User: The target is a transglycosylase SLT domain-containing protein from the Telluria group.

Target sequence: MPRQCFDDAGKRFVLPRPDILRALAQQESSGACIARHPVNSNGTYDIGCMGINSSWLPTLHRQFGITEQDLLEPCTNVHVGAWIFAKNLRRFGDTWQAVGAYNAASESKRMEYAWKIYRHLNAAR

Starting binder: NELEEEAKELEKQIEEAEKENDSSFSGDADKPIKKLKKILESDKASDKVAFKAIKLLIRLKEFKKKMRKKRQ

Model: All structures and changes in binding here are predictions, not measurements.

User: How does the binder fare with Ser42Asn and Lys55Arg?

Model: It is inferior by the score. In the parent sequence, the best design so far, loop residue Ser42 grazes target Arg12, while Lys55 in helix 3 forms a salt bridge with target Asp70 and a hydrogen bond to the backbone of target Gly65. The variant has no reliable placement, so contacts cannot explain the loss.

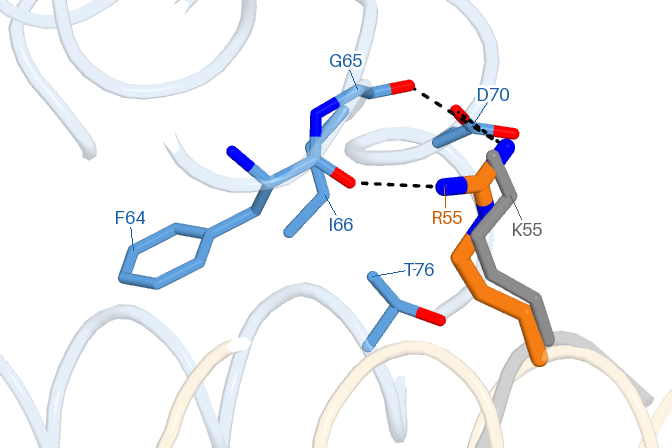
Lys55Arg near target Phe64, Gly65 and Asp70, with the old side chain gray, the new one orange and target residues blue. Only one of the repeated predictions is pictured each time, with dashes for its possible hydrogen bonds; the text counts only contacts that most of the models share.

User: What about Ser46Asp and Ala50Ser?

Model: By the score, this pair is inferior. The binder's loop residue Ser46 makes a backbone hydrogen bond to target Arg12, and Ala50 in helix 3 rests against the same arginine. The new contacts are uncertain, but simply adding polar groups near Arg12 does not appear to help.

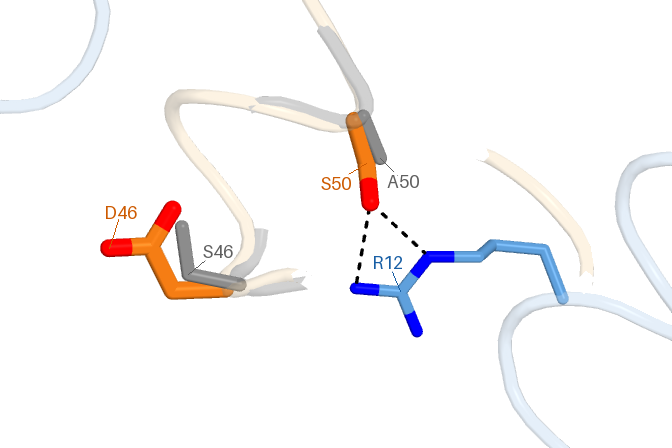
Ala50Ser and Ser46Asp beside target Arg12.

User: And Ala45Arg with Lys48Arg?

Model: The result is inferior by the score. Binder Ala45 originally makes a backbone hydrogen bond to target Arg12, and binder Lys48 lies against target Phe64. An arginine at 45 might repel Arg12, though there is no dependable structure to support that.

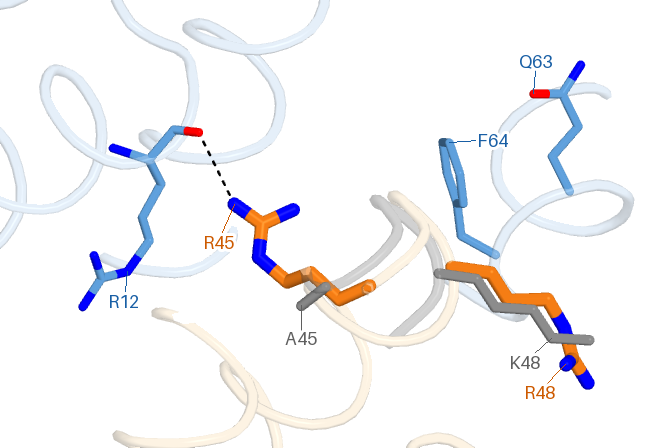
Lys48Arg and Ala45Arg with target Arg12, Gln63 and Phe64.

User: What do Glu41Tyr and Ile54Gly do?

Model: They make the design inferior by the score. The edits remove the salt bridge from Glu41 in helix 2 to target Lys11, and the Ile54 side chain that meets target Thr76 and His79. Either loss could matter, and where the variant sits is unclear.

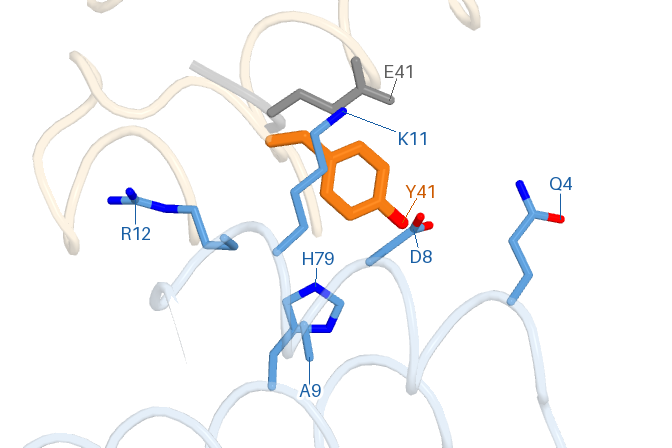
Glu41Tyr laid onto the earlier design's pose, near target Asp8, Lys11 and Arg12.

User: How about Ala50Lys, Phe51Tyr and Ile54Val?

Model: This trial is inferior by the score. Binder Phe51 nestles among target Phe13, Phe64, Ile66, His79, Val80 and Trp83. That largely nonpolar pocket may suit a hydroxyl poorly, and a lysine at 50 may repel target Arg12. With the new contacts unresolved, no single edit can be blamed.

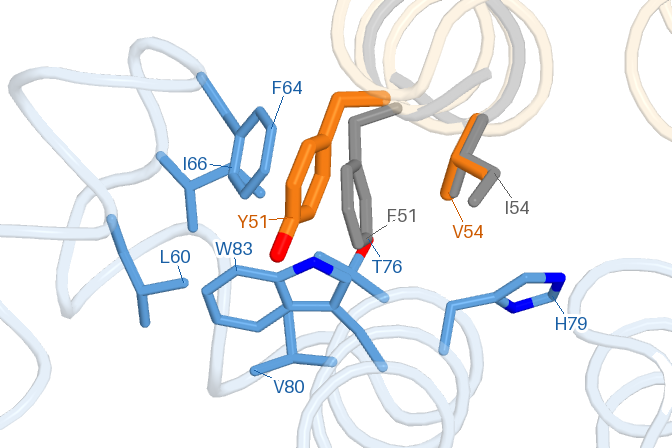
Phe51Tyr and Ile54Val laid onto the earlier design's pose, among target Phe64, Ile66, His79 and Trp83.

User: What happens with Ile54Val and Ile58Gly?

Model: The variant is superior by the score and becomes the parent sequence. In helix 3, the smaller Val54 keeps target His79 and trades Thr76 for Cys75, while Gly58 gives up isoleucine's contact with target Glu73. In the binder's loop, Ser42 gains a backbone hydrogen bond to target Arg12 as Ser46 loses one. Less bulk may let the helix settle better, though neither edit is isolated.

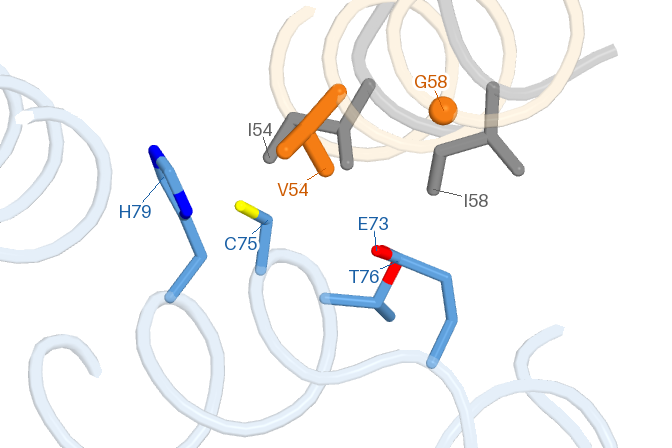
Ile54Val and Ile58Gly with target Glu73, Cys75, Thr76 and His79.

User: What about Lys37Leu, Leu40Phe and Lys48Phe?

Model: That combination is far inferior by the score. In the parent sequence, Lys37 brushes target Gln4 and Asp8, Leu40 fits against target Arg12 and His79, and Lys48 meets target Phe64. Bulky rings may crowd these sites, or the lost positive charges may matter, but the variant cannot be placed reliably.

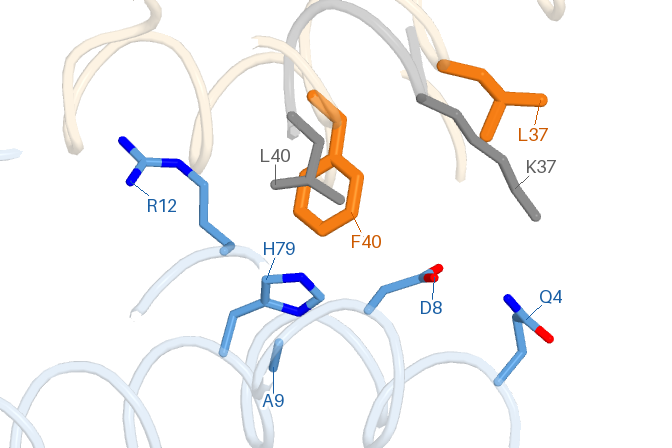
Leu40Phe and Lys37Leu near target Gln4, Asp8, Arg12 and His79.

User: And Lys37Glu, Ile39Tyr and Asp47Glu?

Model: By the score, they are far inferior. Binder Asp47, in helix 3, forms a salt bridge with target Arg12, touches Phe64 and hydrogen-bonds to Trp83, whereas binder Ile39 has no lasting contact. The new arrangement is uncertain. Glutamate may be too long at 47, and at 37 it may repel target Asp8.

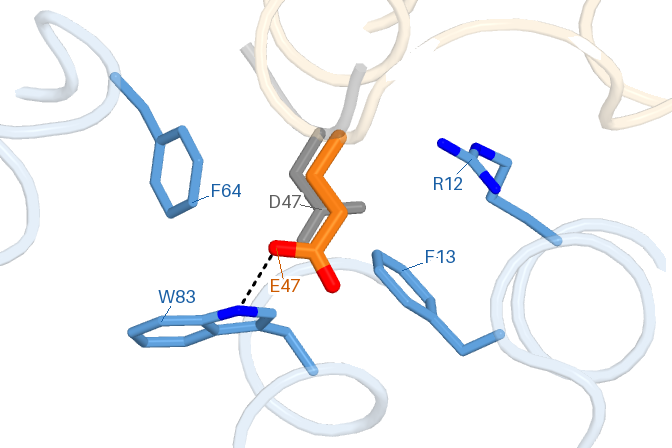
Asp47Glu among target Arg12, Phe13, Phe64 and Trp83.

User: How do Leu40Phe, Asp47Phe and Lys55Ala fare?

Model: They leave the design far inferior by the score. No trustworthy complex emerges, but the new side chains cannot form the salt bridges from binder Asp47 to target Arg12 or from binder Lys55 to target Asp70. That is a plausible cost, as is extra bulk at 40.

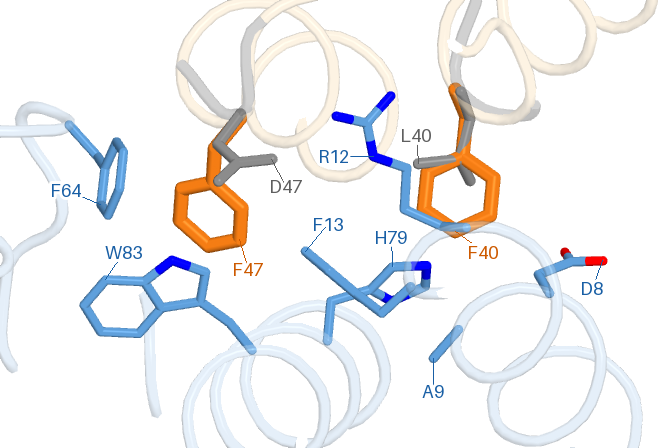
Asp47Phe and Leu40Phe laid onto the earlier design's pose, near target Arg12, Phe64, His79 and Trp83.

User: What comes of Ala45Glu and Lys55Asn?

Model: The score is about level, so the parent sequence stays. Glu45 replaces a backbone hydrogen bond to target Arg12 with packing and a salt bridge. Asn55 loses the salt bridge to target Asp70 but hydrogen-bonds to its backbone and to target Thr76. Binder Leu40 and Ser42 lose their contacts, so gains and losses may cancel.

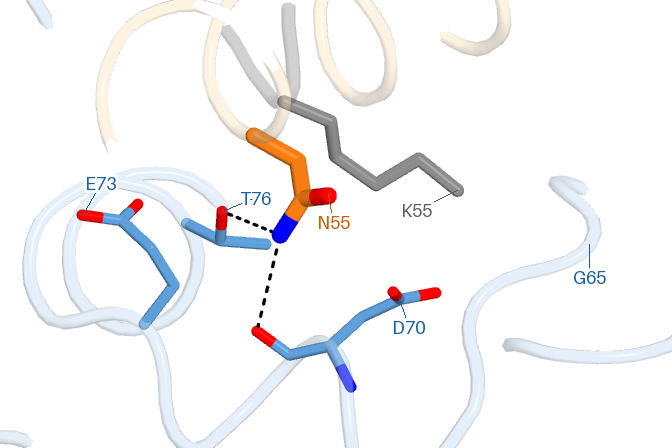
Lys55Asn with target Gly65, Asp70, Glu73 and Thr76.

User: What about Lys55Arg and Leu57Lys?

Model: This pair is roughly equal by the score and is not kept. Arg55 retains the salt bridge to target Asp70, hydrogen-bonds to the backbone of target Phe64 and Gly65, and lies against Ile66 and Thr76. Lys57 pairs with target Asp8, where leucine had no regular partner. The contacts do not explain the lack of gain.

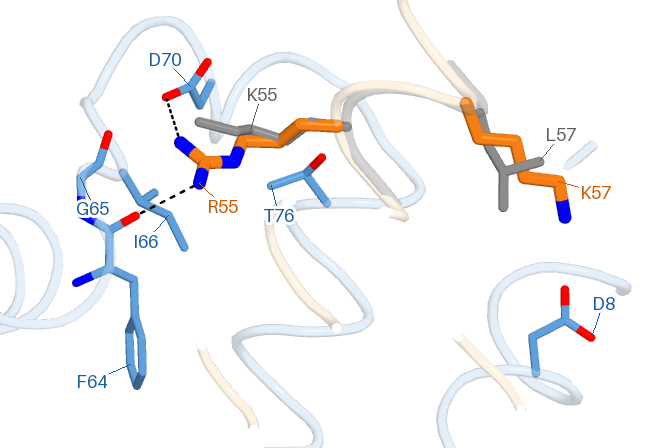
Lys55Arg and Leu57Lys with target Asp8, Phe64, Gly65 and Asp70.

User: What do Ala50Leu, Phe51Tyr and Val54Asn do?

Model: The design comes out far inferior by the score. In the parent sequence, Ala50 sits against target Arg12, Phe51 fills the nonpolar pocket, and Val54 touches target Cys75 and His79. Leucine may crowd the arginine, and the polar groups at 51 and 54 may be costly to bury, but the variant's position is too uncertain to tell.

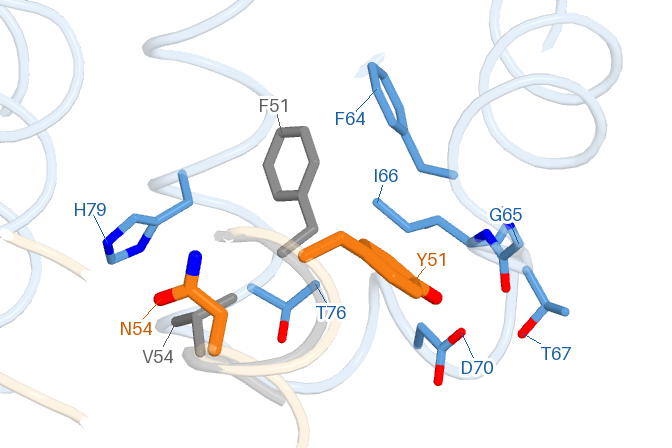
Phe51Tyr and Val54Asn laid onto the earlier design's pose, near target Phe64, Ile66, Thr76 and His79.

User: And Glu16Lys, Glu41Leu and Lys55Arg?

Model: Together they are superior by the score, and all carry forward. In the parent sequence, Glu41 sits near the like-charged target Asp8, whereas Leu41 packs against Asp8 and Arg12. Binder Lys37 gains contact with that aspartate, and binder Leu40 a backbone hydrogen bond to that arginine. Arg55 again reaches the target backbone, while Lys16 in helix 1 stays out of the interface. Since Arg55 brings no clear gain alongside Lys57, relief of repulsion at 41 is a plausible but unproven explanation.

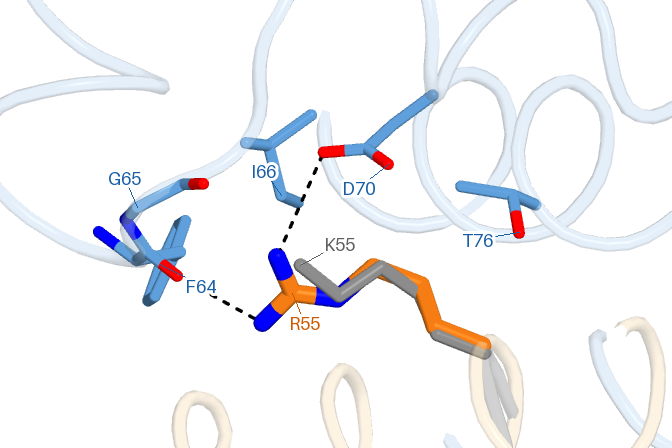
Lys55Arg with target Phe64, Gly65, Ile66 and Asp70.

User: How about Phe51Met, Val54Ile and Arg55Lys?

Model: This set is inferior by the score. Met51 stays in the pocket but no longer reaches target Phe13 or His79. Ile54 loses valine's current contact with target Thr76, and Lys55 keeps the salt bridge to target Asp70 but drops the hydrogen bond to the backbone of target Phe64. Any of these losses could contribute.

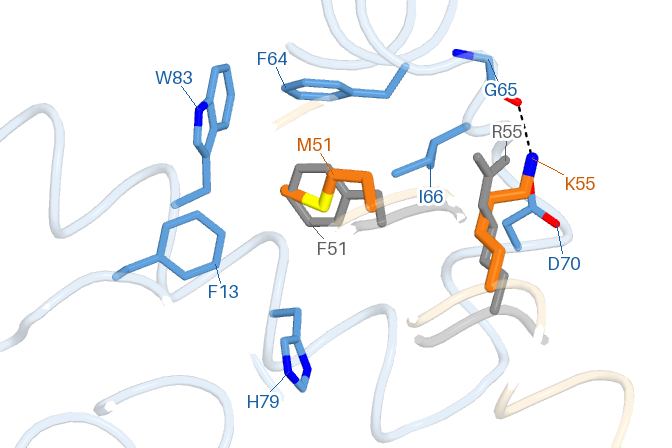
Phe51Met and Arg55Lys among target Phe13, Phe64, Asp70, His79 and Trp83.

User: What happens with Asp28Glu, Ser42Asn and Leu57Lys?

Model: By the score, the variant is superior, and it becomes the parent sequence. Asn42 keeps serine's backbone hydrogen bond to target Arg12, Lys57 in helix 3 gains only a glancing contact with target Asp8, and position 28 in helix 2 has no lasting partner before or after. These small differences do not explain the gain.

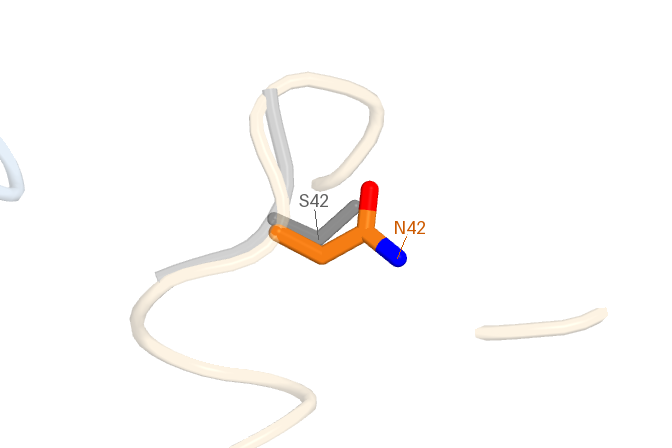
Ser42Asn, with no target residue close enough to be drawn.

User: And Glu9Ala, Ser23Val and Arg71Met?

Model: The score is essentially unchanged, and the edits are not kept. They lie in binder helices 1, 2 and 3 respectively, and neither the old nor the new side chains engage the target consistently, which may be why they matter little.

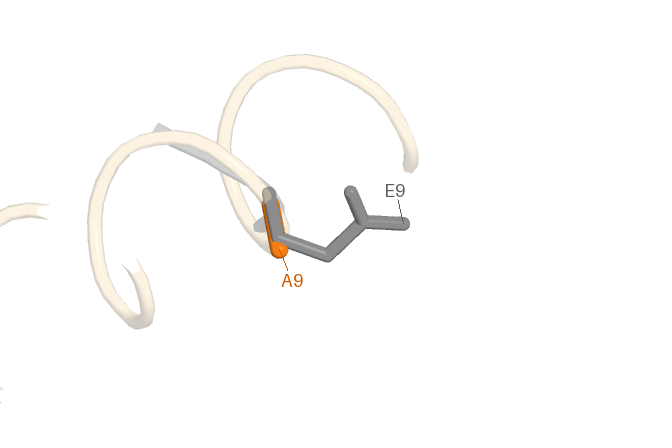
Glu9Ala, with no target residue near enough to show.

User: How do Ala45Gln, Ala50Asp and Phe51Ser fare?

Model: They are far inferior by the score. Both binder alanines contact target Arg12 in the parent sequence, and the Phe51 ring occupies the pocket. The new contacts cannot be resolved, but small, polar serine would probably leave that pocket unfilled, and the other two edits may disturb the fit around Arg12.

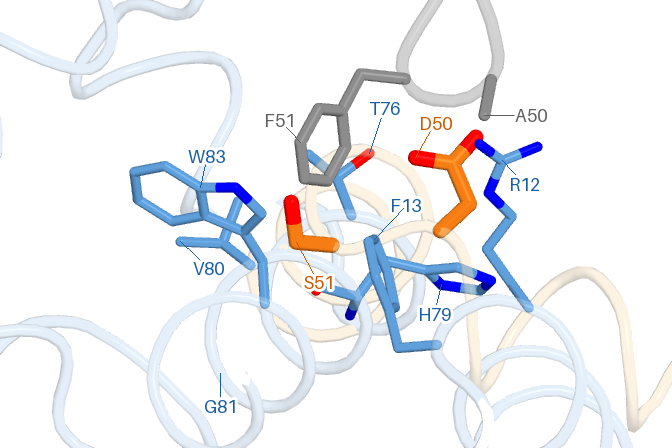
Phe51Ser and Ala50Asp laid onto the earlier design's pose, near target Arg12, Phe13, His79 and Trp83.

User: What about Leu10Ile and Ser24Ala?

Model: This trial is about even by the score, so the parent sequence stands. Binder positions 10 in helix 1 and 24 in helix 2 make no sustained contact with the target before or after, consistent with little effect.

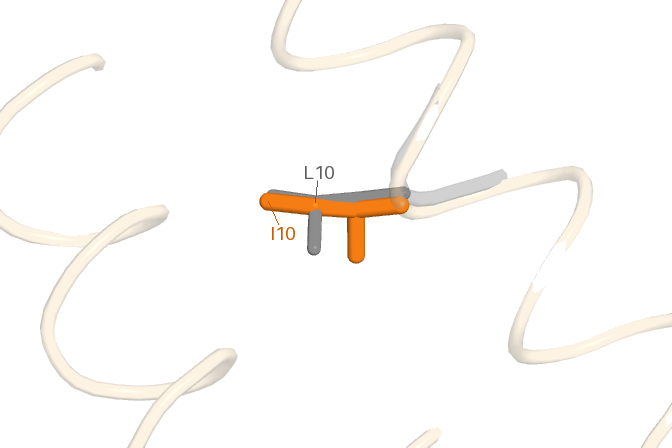
Leu10Ile, with no target residue close enough to appear.

User: Which design is best overall, and what does this target want from a binder?

Model: The best design carries Glu16Lys, Asp28Glu, Glu41Leu, Ser42Asn, Ile54Val, Lys55Arg, Leu57Lys and Ile58Gly. It is far superior to the start by the score, and its interface is predicted with confidence.

Final binder: NELEEEAKELEKQIEKAEKENDSSFSGEADKPIKKLKKILLNDKASDKVAFKAVRLKGRLKEFKKKMRKKRQ

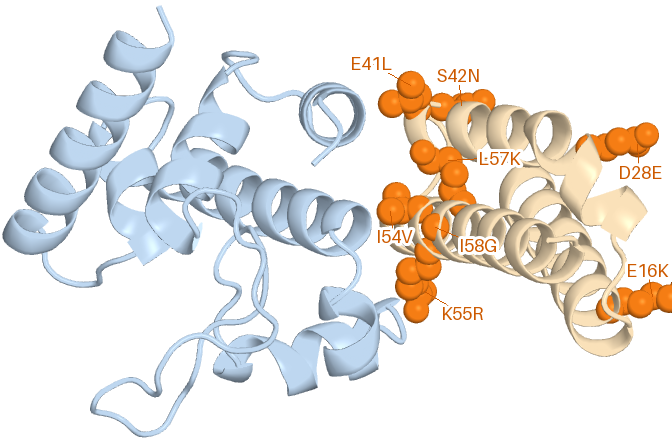
The whole final complex, with the target pale blue, the binder pale orange and the side chains that differ from the start as orange spheres.

The predictions favor phenylalanine at binder position 51, filling the pocket of target Phe13, Phe64, Ile66, His79, Val80 and Trp83. They also favor surrounding target Arg12 with a salt bridge from binder Asp47, packing from Leu40, Leu41 and a small Ala50, and backbone hydrogen bonds from positions 40, 42 and 45. Positive side chains at binder 37 and 55 pair with target Asp8 and Asp70, although asparagine at 55 is tolerated alongside Glu45. Binder Lys48 rests on target Phe64, and a compact Val54, introduced together with Gly58, fits against target Cys75, Thr76 and His79.

The predictions disfavor variants that replace binder Phe51, Asp47 or Ala50, put an aromatic ring at 40, remove the lysine at 37 or 48, or place glycine or asparagine at 54. Because every trial combines edits, each of these single-position preferences remains an inference.